# Fitting an antibody to a SecDF P1 head subdomain protein

How can one antibody surface satisfy both exposed hydrocarbon and scattered charge? The site on this target, a SecDF P1 head subdomain domain-containing protein from Erwiniaceae, mixed aliphatic and aromatic side chains with lysines, arginines and aspartates. Nonpolar groups benefit from burial, whereas charged groups need partners to replace the water they lose.

Target sequence: MLKSALFLAALLSPFASVAGPGSFIFEVNGTKETYSPGCIKSISYVPNDEVDSENVDFTLRNECGKKLFVNTKQNIGKKLSIYYKGNLLSSATIVSVLRNTFRISSKEMPRIVLMQLLYDYGVKRN

Starting antibody Fv: VH: QVQLVQSGAEVKKPGASVKVSCKGSGYTSTFFEYHWVRQAPGQRLEWIGEIVQKTGETKYNQKFKGRVTLTVDISASTAYMELSSLRSEDTAVYYCARQDQNSNREIWGQGTLVTVSS VL: DVVMTQSPLSLPVTPGEPASISCRSSQSPLDSDDTPIVNWYLQKPGQSPQLLIYGNSFRYSGVPDRFSGSGSGTDFTLKISRVEAEDVGVYYCMQLSYDTDTFGQGTKVEIK

The predicted pose of the binder on its target:
């Protein structure tokens, strides 16, 4: 559903009002790969508490997890940048291969970007 | 300081099951999953599988699929590896390990000797 | 599965001298888009394994610069420029695969 009433309150980025789950863009060494909503098996929100800092955990479907494995394996030591709807989510050196599951720190993520990501994918913030 | 402490040594008969625990403490927020690795006496290390702490998602080495079950008790900060239908060749030291995907930190438990003998 | 073959399996050394350990993958990069990548581990006597080198050549945090890794294709090498007494133990290479990680047989390094 478009967020027409809330859209005016969040006018810092008019492109942030695009409806529905968006794709993730993984960029390594200048090459971009698109991970569509169909690649996403699940997203989990991990709140800040005594054990964990605030994170977002991803599980990809197998076909997309294999693609991510090959890409990260071929690019160990290089920077991986992940974008959602034009917003940078994470930028870090690849120190290990990624497969079907991975975690992004959300502690430094702009709150409106985090809220949009969780809302788009129907993720509960318990 | 981050630590992984495993349960004590076990002696089992062929056909039985064993459940090894791996309790974590002193966490940083970026640890995400547990890995399990074993080492038979005088043999190479062998990867068993992995489990994501918060979701329970697993991936198993096909050699062990059907006999191994990985679980996590989040409230106890404890991972478990259960291996069923034990054989003498399952005699090994079993290790748990954790890897921080946002850095290259990697920590290992002290190992748990499981002996399978008739 | 990928088979990792280490050489030598036993390596007696004199402290202060160099050491070299080889690891070969059964997987050919010419037959795949997926170039083999190895990590190196050290298991000191009575201890759990510890990571030394990841991604063929990147030194893990806190690992002394006397340790270096290299390799291409199916052939990989760990070098210790000057062996110290604390370097004794069994060294393993490990190849990263989508379905499983595969270790070599290990190379026992000991002071002669």
């Amino acid at each position: 559903m478009l967020k027409s009433a809330l859209f005016l309150a969040a006018l810092l980025s008019p492109f942030a009002s695009v409806a529905g789950p968006g794709s993730f863009i993984f960029e390594v060494n200048g090459t971009k790969e698109t991970y569509s909503p169909g690649c996403i098996k699940s997203i989990s929100y991990v709140p800040n508490d005594e054990v964990d800092s605030e994170n977002v955990d991803f599980t990809l479907r197998n076909e997309c997890g294999k693609k991510l494995f090959v890409n990260t394996k071929q690019n160990i030591g290089k920077k991986l940048s992940i974008y959602y709807k034009g917003n940078l989510l994470s930028s870090a050196t690849i120190v290990s291969v990624l497969r079907n599951t991975f975690r992004i720190s959300s502690k430094e993520m702009p709150r409106i970007v985090l809220m949009q990501l969780l809302y788009d994918y129907g993720v509960k913030r318990n | 300081q981050v630590q992984l402490v495993q349960s004590g040594a076990e002696v089992k008969k062929p056909g039985a099951s064993v459940k090894v625990s791996c309790k974590g403490s002193g966490y940083t927020s970026t640890f995400f999953e547990y890995h399990w690795v074993r080492q038979a006496p005088g043999q190479r290390l062998e990867w068993i599988g992995e489990i994501v702490q918060k979701t329970g998602e697993t991936k198993y080495n096909q050699k062990f699929k059907g006999r191994v079950t990985l679980t996590v008790d989040i409230s106890a900060s404890t991972a478990y590896m259960e291996l069923s239908s034990l054989r003498s060749e399952d005699t090994a030291v079993y290790y748990c390990a954790r890897q921080d995907q946002n850095s290259n930190r990697e920590i290992w438990g002290q190992g748990t000797l499981v002996t399978v003998s008739s | 599965d990928v088979v990792m073959t280490q050489s030598p399996l036993s390596l007696p050394v004199t402290p202060g001298e160099p050491a070299s350990i080889s690891c070969r993958s059964s997987q050919s990069p010419l037959d795949s888009d997926d170039t083999p990548i190895v990590n190196w581990y050290l298991q000191k006597p009575g201890q759990s394994p510890q990571l030394l080198i990841y991604g063929n050549s990147f030194r893990y945090s806190g690992v002394p610069d006397r340790f270096s890794g290299s390799g291409s294709g199916t052939d990989f090498t760990l070098k210790i420029s000057r062996v110290e007494a604390e370097d004794v133990g069994v060294y393993y290479c490990m190849q990263l695969s989508y379905d499983t990680d595969t270790f070599g047989q290990g190379t026992k390094v000991e002071i002669k």

All structures and binding outcomes were computed, with nothing measured at the bench. Binder residues are marked heavy or light, and numbering is sequential along each chain. Each mutant was made from the incumbent, the best design up to that point.

## 1. Heavy K59Y

Heavy K59, in CDR-H2, lay against target R99. With tyrosine swapped in, predicted binding strengthened, and the substitution was carried forward. The ring rested on target N100, while light T35 gained hydrogen bonds to target Q74. Removing a positive charge beside an arginine probably relieved repulsion.

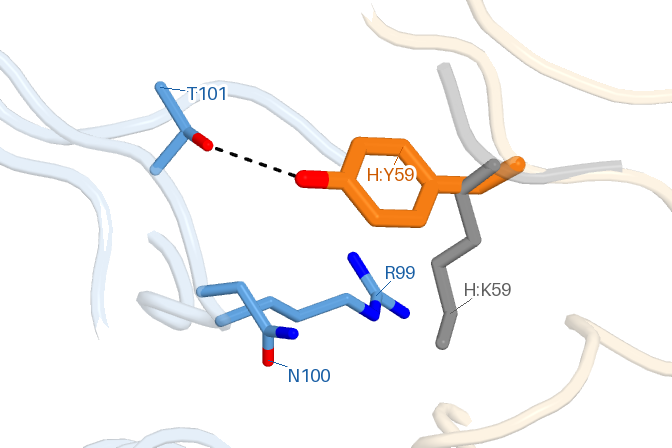
Heavy K59Y with target R99, N100 and T101, the old side chain in gray, the new in orange and the target residues in blue. Only one of the repeated predictions is pictured each time, with dashes for its possible hydrogen bonds; only those that persist from model to model count as bonds in the text.

## 2. Light G55V

Light G55, in CDR-L2, grazed target I76. The valine mutant was predicted to underperform the incumbent by a wide margin. It could not be placed reliably on the target, so contacts offered no explanation, though a β-branched residue may have strained the loop.

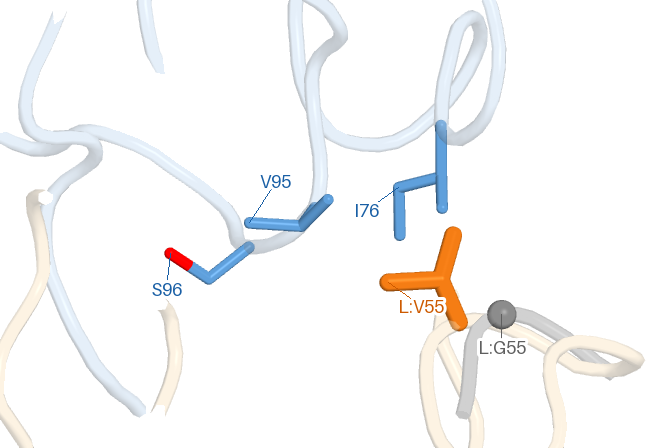
Light G55V laid onto the incumbent's pose, near target I76, V95 and S96.

## 3. Light D34Y

Light D34, in CDR-L1, touched target V70 and formed a salt bridge with target K73. Modelling placed the tyrosine mutant far below the incumbent. The ring still met target V70, but the salt bridge disappeared, as did the hydrogen bonds from light T35 to target Q74. Losing these polar pairings was the likely cost.

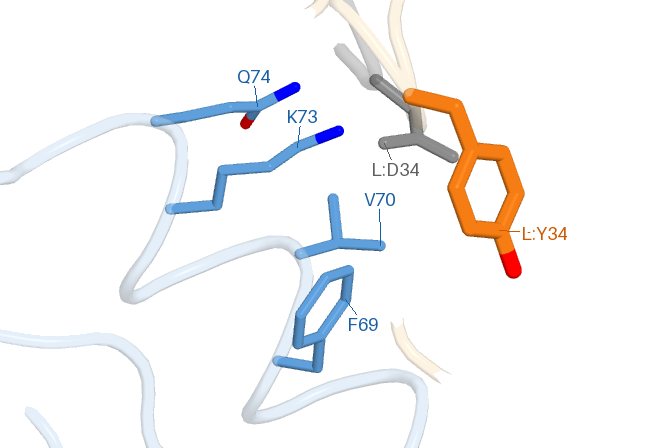
Light D34Y among target F69, V70, K73 and Q74.

## 4. Heavy Q101G

Heavy Q101, in CDR-H3, only brushed target R103 in the incumbent. Swapping in glycine left a weaker predicted binder. The position now had no lasting target contact, and glycine's flexibility may also have loosened the loop.

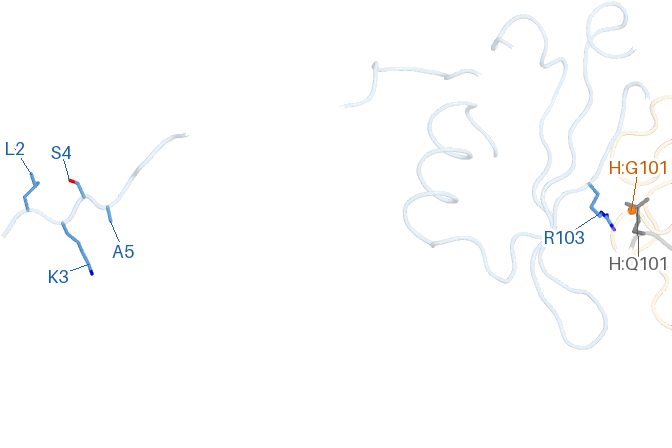
Heavy Q101G with target R103 and L2 through A5.

## 5. Light I37F

Light I37, in CDR-L1, leaned on target K73. The phenylalanine mutant roughly matched the incumbent in predicted binding and was not kept. The ring additionally reached target I76 and V97, while heavy F31 gained and heavy F32 lost contacts around target F102 and R103. Gains and losses may have cancelled.

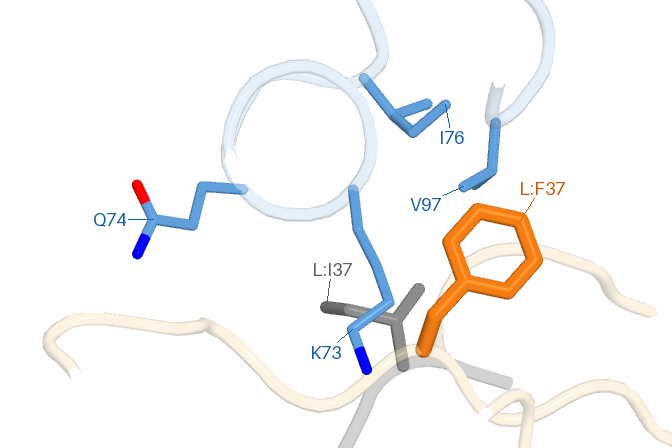
Light I37F beside target K73, Q74, I76 and V97.

## 6. Heavy K54E and light G55F

Heavy K54, in CDR-H2, formed a salt bridge with target D52, and light G55 lay at the edge of target I76. Together, glutamate and phenylalanine put predicted binding far below the incumbent's. No dependable pose emerged. Glutamate could have repelled target D52, but the effects of the two substitutions could not be separated.

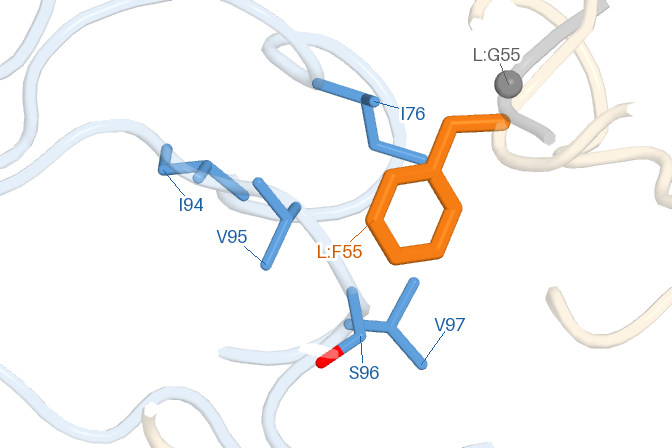
Light G55F laid onto the incumbent's pose, near target I76 and I94 through V97.

## 7. Light G55Y

Light G55 still made only glancing contact with target I76. With tyrosine swapped in, the binder was expected to bind much like the incumbent, which stayed. The tyrosine met target I76, S96 and V97 and hydrogen-bonded to the V97 backbone. Bulk was therefore tolerable here, perhaps because these contacts repaid the cost of replacing glycine.

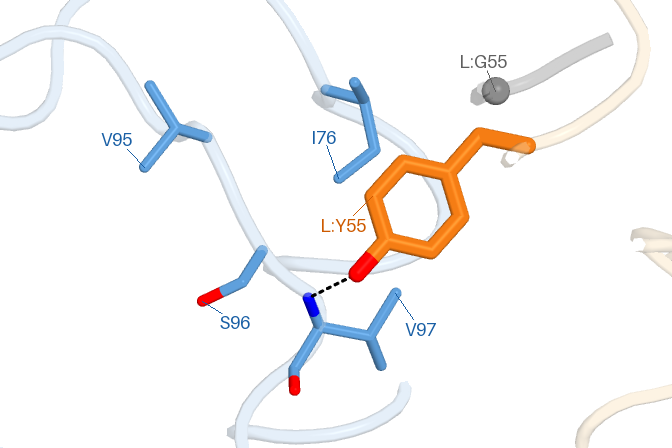
Light G55Y with target I76, V95, S96 and V97.

## 8. Heavy K54S and heavy S103Y

Heavy K54 paired with target D52, whereas heavy S103, in CDR-H3, had no consistent partner. The mutant carrying both substitutions was predicted to outperform the incumbent and replaced it. Heavy S54 just reached target D57, heavy Y103 held no stable contact, and heavy Y59 now lay against target R99. These contacts did not clearly explain the gain, and neither substitution could be credited alone.

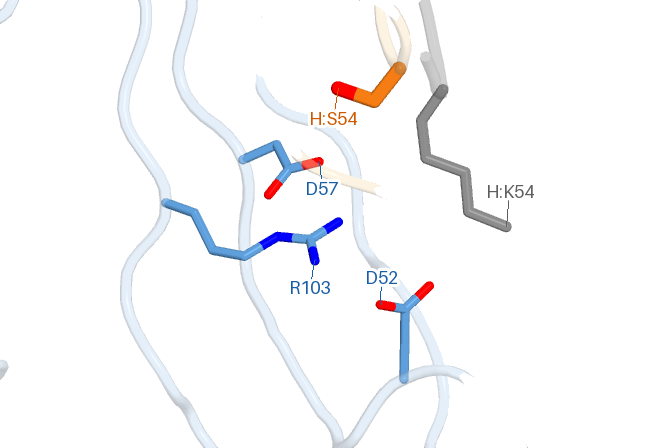
Heavy K54S near target D52, D57 and R103.

## 9. Heavy H35D and light G55A

Heavy H35, in CDR-H1, skimmed target R99, as light G55 did target I76. The calculation ranked the double mutant far below the incumbent. Neither new residue engaged the target steadily, and hydrogen bonds were lost from light T35 to target K73 and from light Y98 to target N100. Either substitution might have disturbed the neighbouring loops.

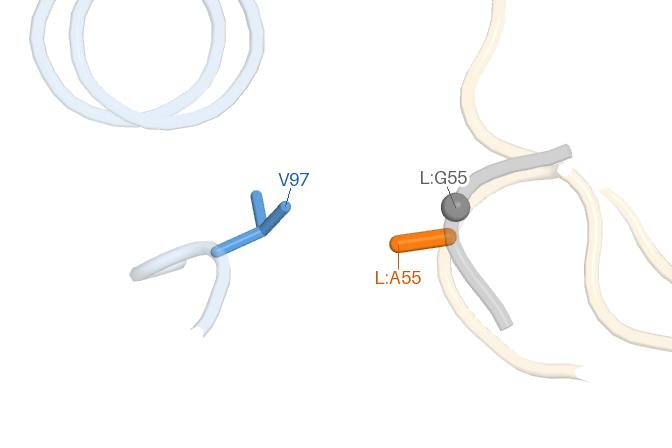
Light G55A near target V97, with the old binder laid onto the new pose.

## 10. Light S97A

Light S97, in CDR-L3, hydrogen-bonded to target R99 through its backbone. Swapping in alanine gave a much weaker predicted binder. The backbone bond survived, leaving the drop unexplained by contacts. The serine hydroxyl may have helped maintain the loop's shape.

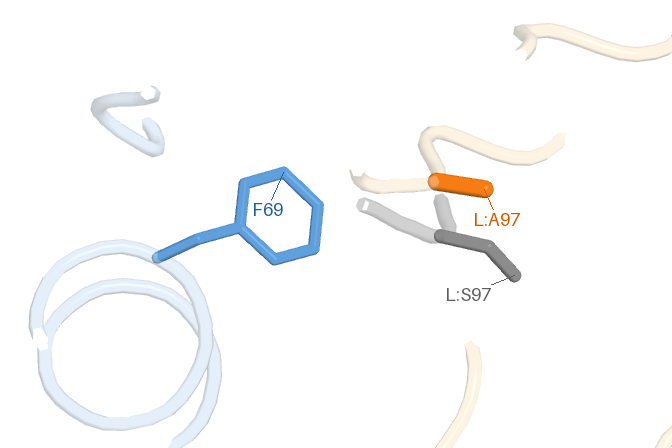
Light S97A beside target F69.

## 11. Light D34G

Light D34 retained its contact with target V70 and its salt bridge to target K73. The glycine mutant about equalled the incumbent in modelled binding and was set aside. Glycine scarcely touched the target, but neighbouring light D33 took over the salt bridge. That compensation, absent with tyrosine, suggested that the lysine needed a nearby carboxylate from either position.

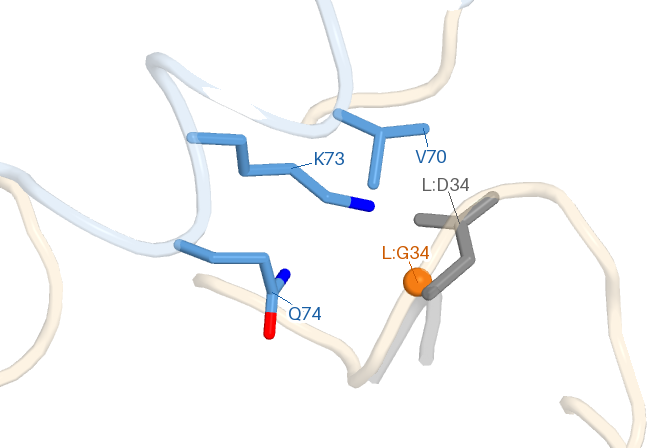
Light D34G with target V70, K73 and Q74.

## 12. Heavy F31N

Heavy F31, in CDR-H1, covered target D57, T101, F102 and R103. Prediction placed the asparagine mutant below the incumbent. Of these contacts, only that with target R103 remained. A small amide probably could not cover this strand surface as the aromatic ring had.

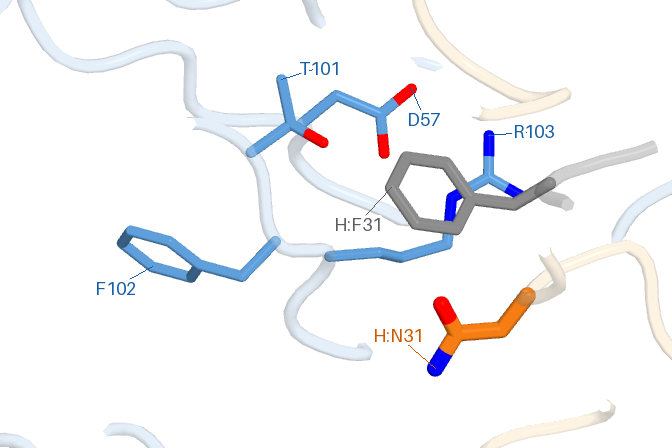
Heavy F31N with target D57, T101, F102 and R103.

## 13. Light S97D

Light S97 reached target R99 through a backbone hydrogen bond. With aspartate swapped in, the mutant was a stronger predicted binder and became the incumbent. The bond persisted, and new hydrogen bonds joined heavy S29 to target D49 and heavy Y59 to the target N100 backbone, although light T35 lost its bond to target K73. A carboxylate may have suited the basic surroundings while preserving serine's polar role, but it formed no salt bridge with the target.

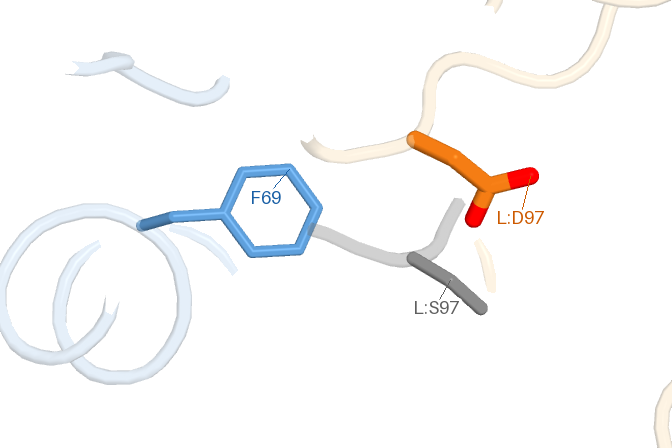
Light S97D beside target F69.

## 14. Heavy Q101G

In the new incumbent, heavy Q101 nestled against target L98, F102 and R103 and hydrogen-bonded to the R103 backbone. The glycine mutant was predicted to fall far short of that design. Only a faint contact with target R103 remained here, and heavy S29 lost its backbone bond to target D49. The penalty probably exceeded that in mutant 4 because the glutamine now contributed more.

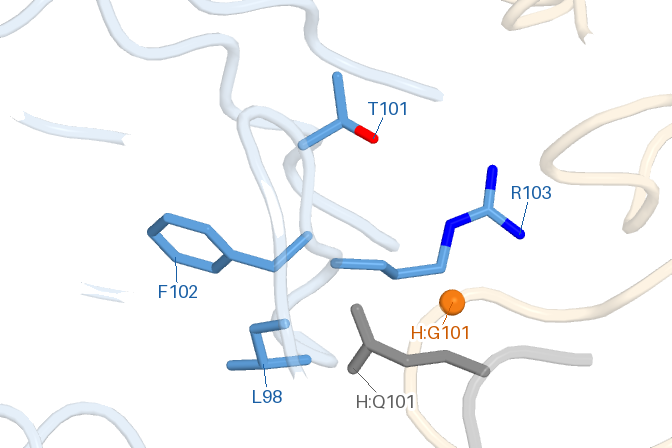
Heavy Q101G with target L98, T101, F102 and R103.

## 15. Light Y98W

Light Y98, in CDR-L3, sat among target K66, F69, R99 and N100, hydrogen-bonding to the last two. Modelling put the tryptophan mutant about level with the incumbent, so tyrosine stayed. The indole added contacts with target N62 and G65 but lacked the hydrogen bond to target N100. Broader packing may have balanced lost polar bonding.

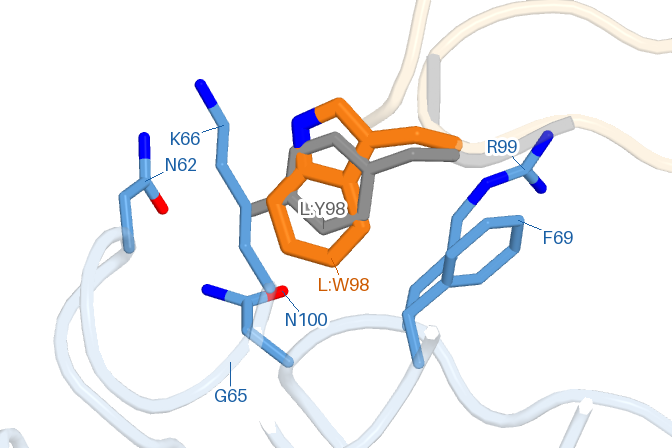
Light Y98W among target N62, G65, K66, F69, R99 and N100.

## 16. Light D97L

Light D97 held the backbone hydrogen bond to target R99. Swapping in leucine left predicted binding far weaker. The pose was too uncertain to interpret, but the result agreed with the alanine mutant in suggesting a need for polarity here.

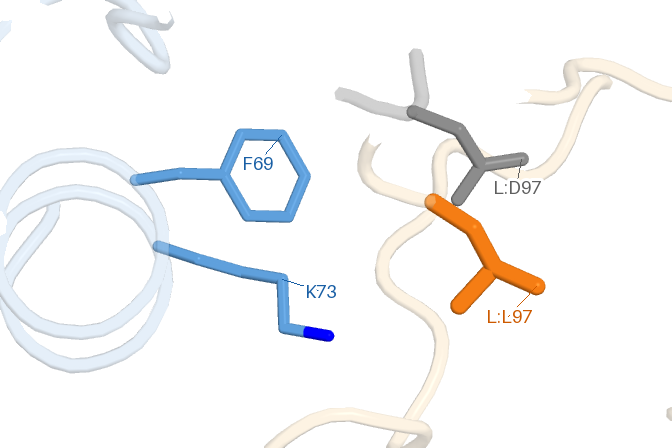
Light D97L near target F69 and K73.

## The resulting design

The best design was mutant 13, which carried heavy K54S, K59Y and S103Y together with light S97D. It was predicted to bind far better than the start, with a confidently modelled interface.

Final sequence: VH: QVQLVQSGAEVKKPGASVKVSCKGSGYTSTFFEYHWVRQAPGQRLEWIGEIVQSTGETYYNQKFKGRVTLTVDISASTAYMELSSLRSEDTAVYYCARQDQNYNREIWGQGTLVTVSS VL: DVVMTQSPLSLPVTPGEPASISCRSSQSPLDSDDTPIVNWYLQKPGQSPQLLIYGNSFRYSGVPDRFSGSGSGTDFTLKISRVEAEDVGVYYCMQLDYDTDTFGQGTKVEIK

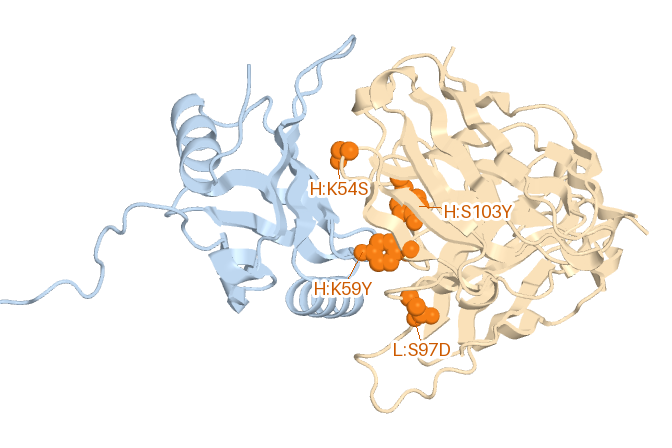
The whole final complex, with the target in pale blue, the binder in pale orange and side chains that differ from the start as orange spheres.

## What the target wanted

Around target R99 and N100, the predictions favored acidic and aromatic partners. In the final model, heavy E50 and light D101 formed salt bridges with the arginine, while heavy Y59 and light Y98 lay against it. Tryptophan served about as well at light 98. Light 97 did best with a small polar residue, aspartate ahead of serine.

Along target T101 to R103, the models favored aromatic cover from heavy F31 or F32, with both retained, and the packing and hydrogen bonding of heavy Q101. Target K73 appeared to want a carboxylate from light 33 or 34. Light I37, Y54, F58 and L96 covered the hydrophobic patch of target I76, V95 and V97. Heavy S54 and Y103, supported only as a pair, met target D57 and S96 respectively in the final model.

The predictions argued against nonpolar residues at light 97, glycine at heavy 101, asparagine at heavy 31 and leaving target K73 unpaired. No tested replacement improved on glycine at light 55, and larger side chains at light 37 and 98 touched more of the target without improving predicted binding.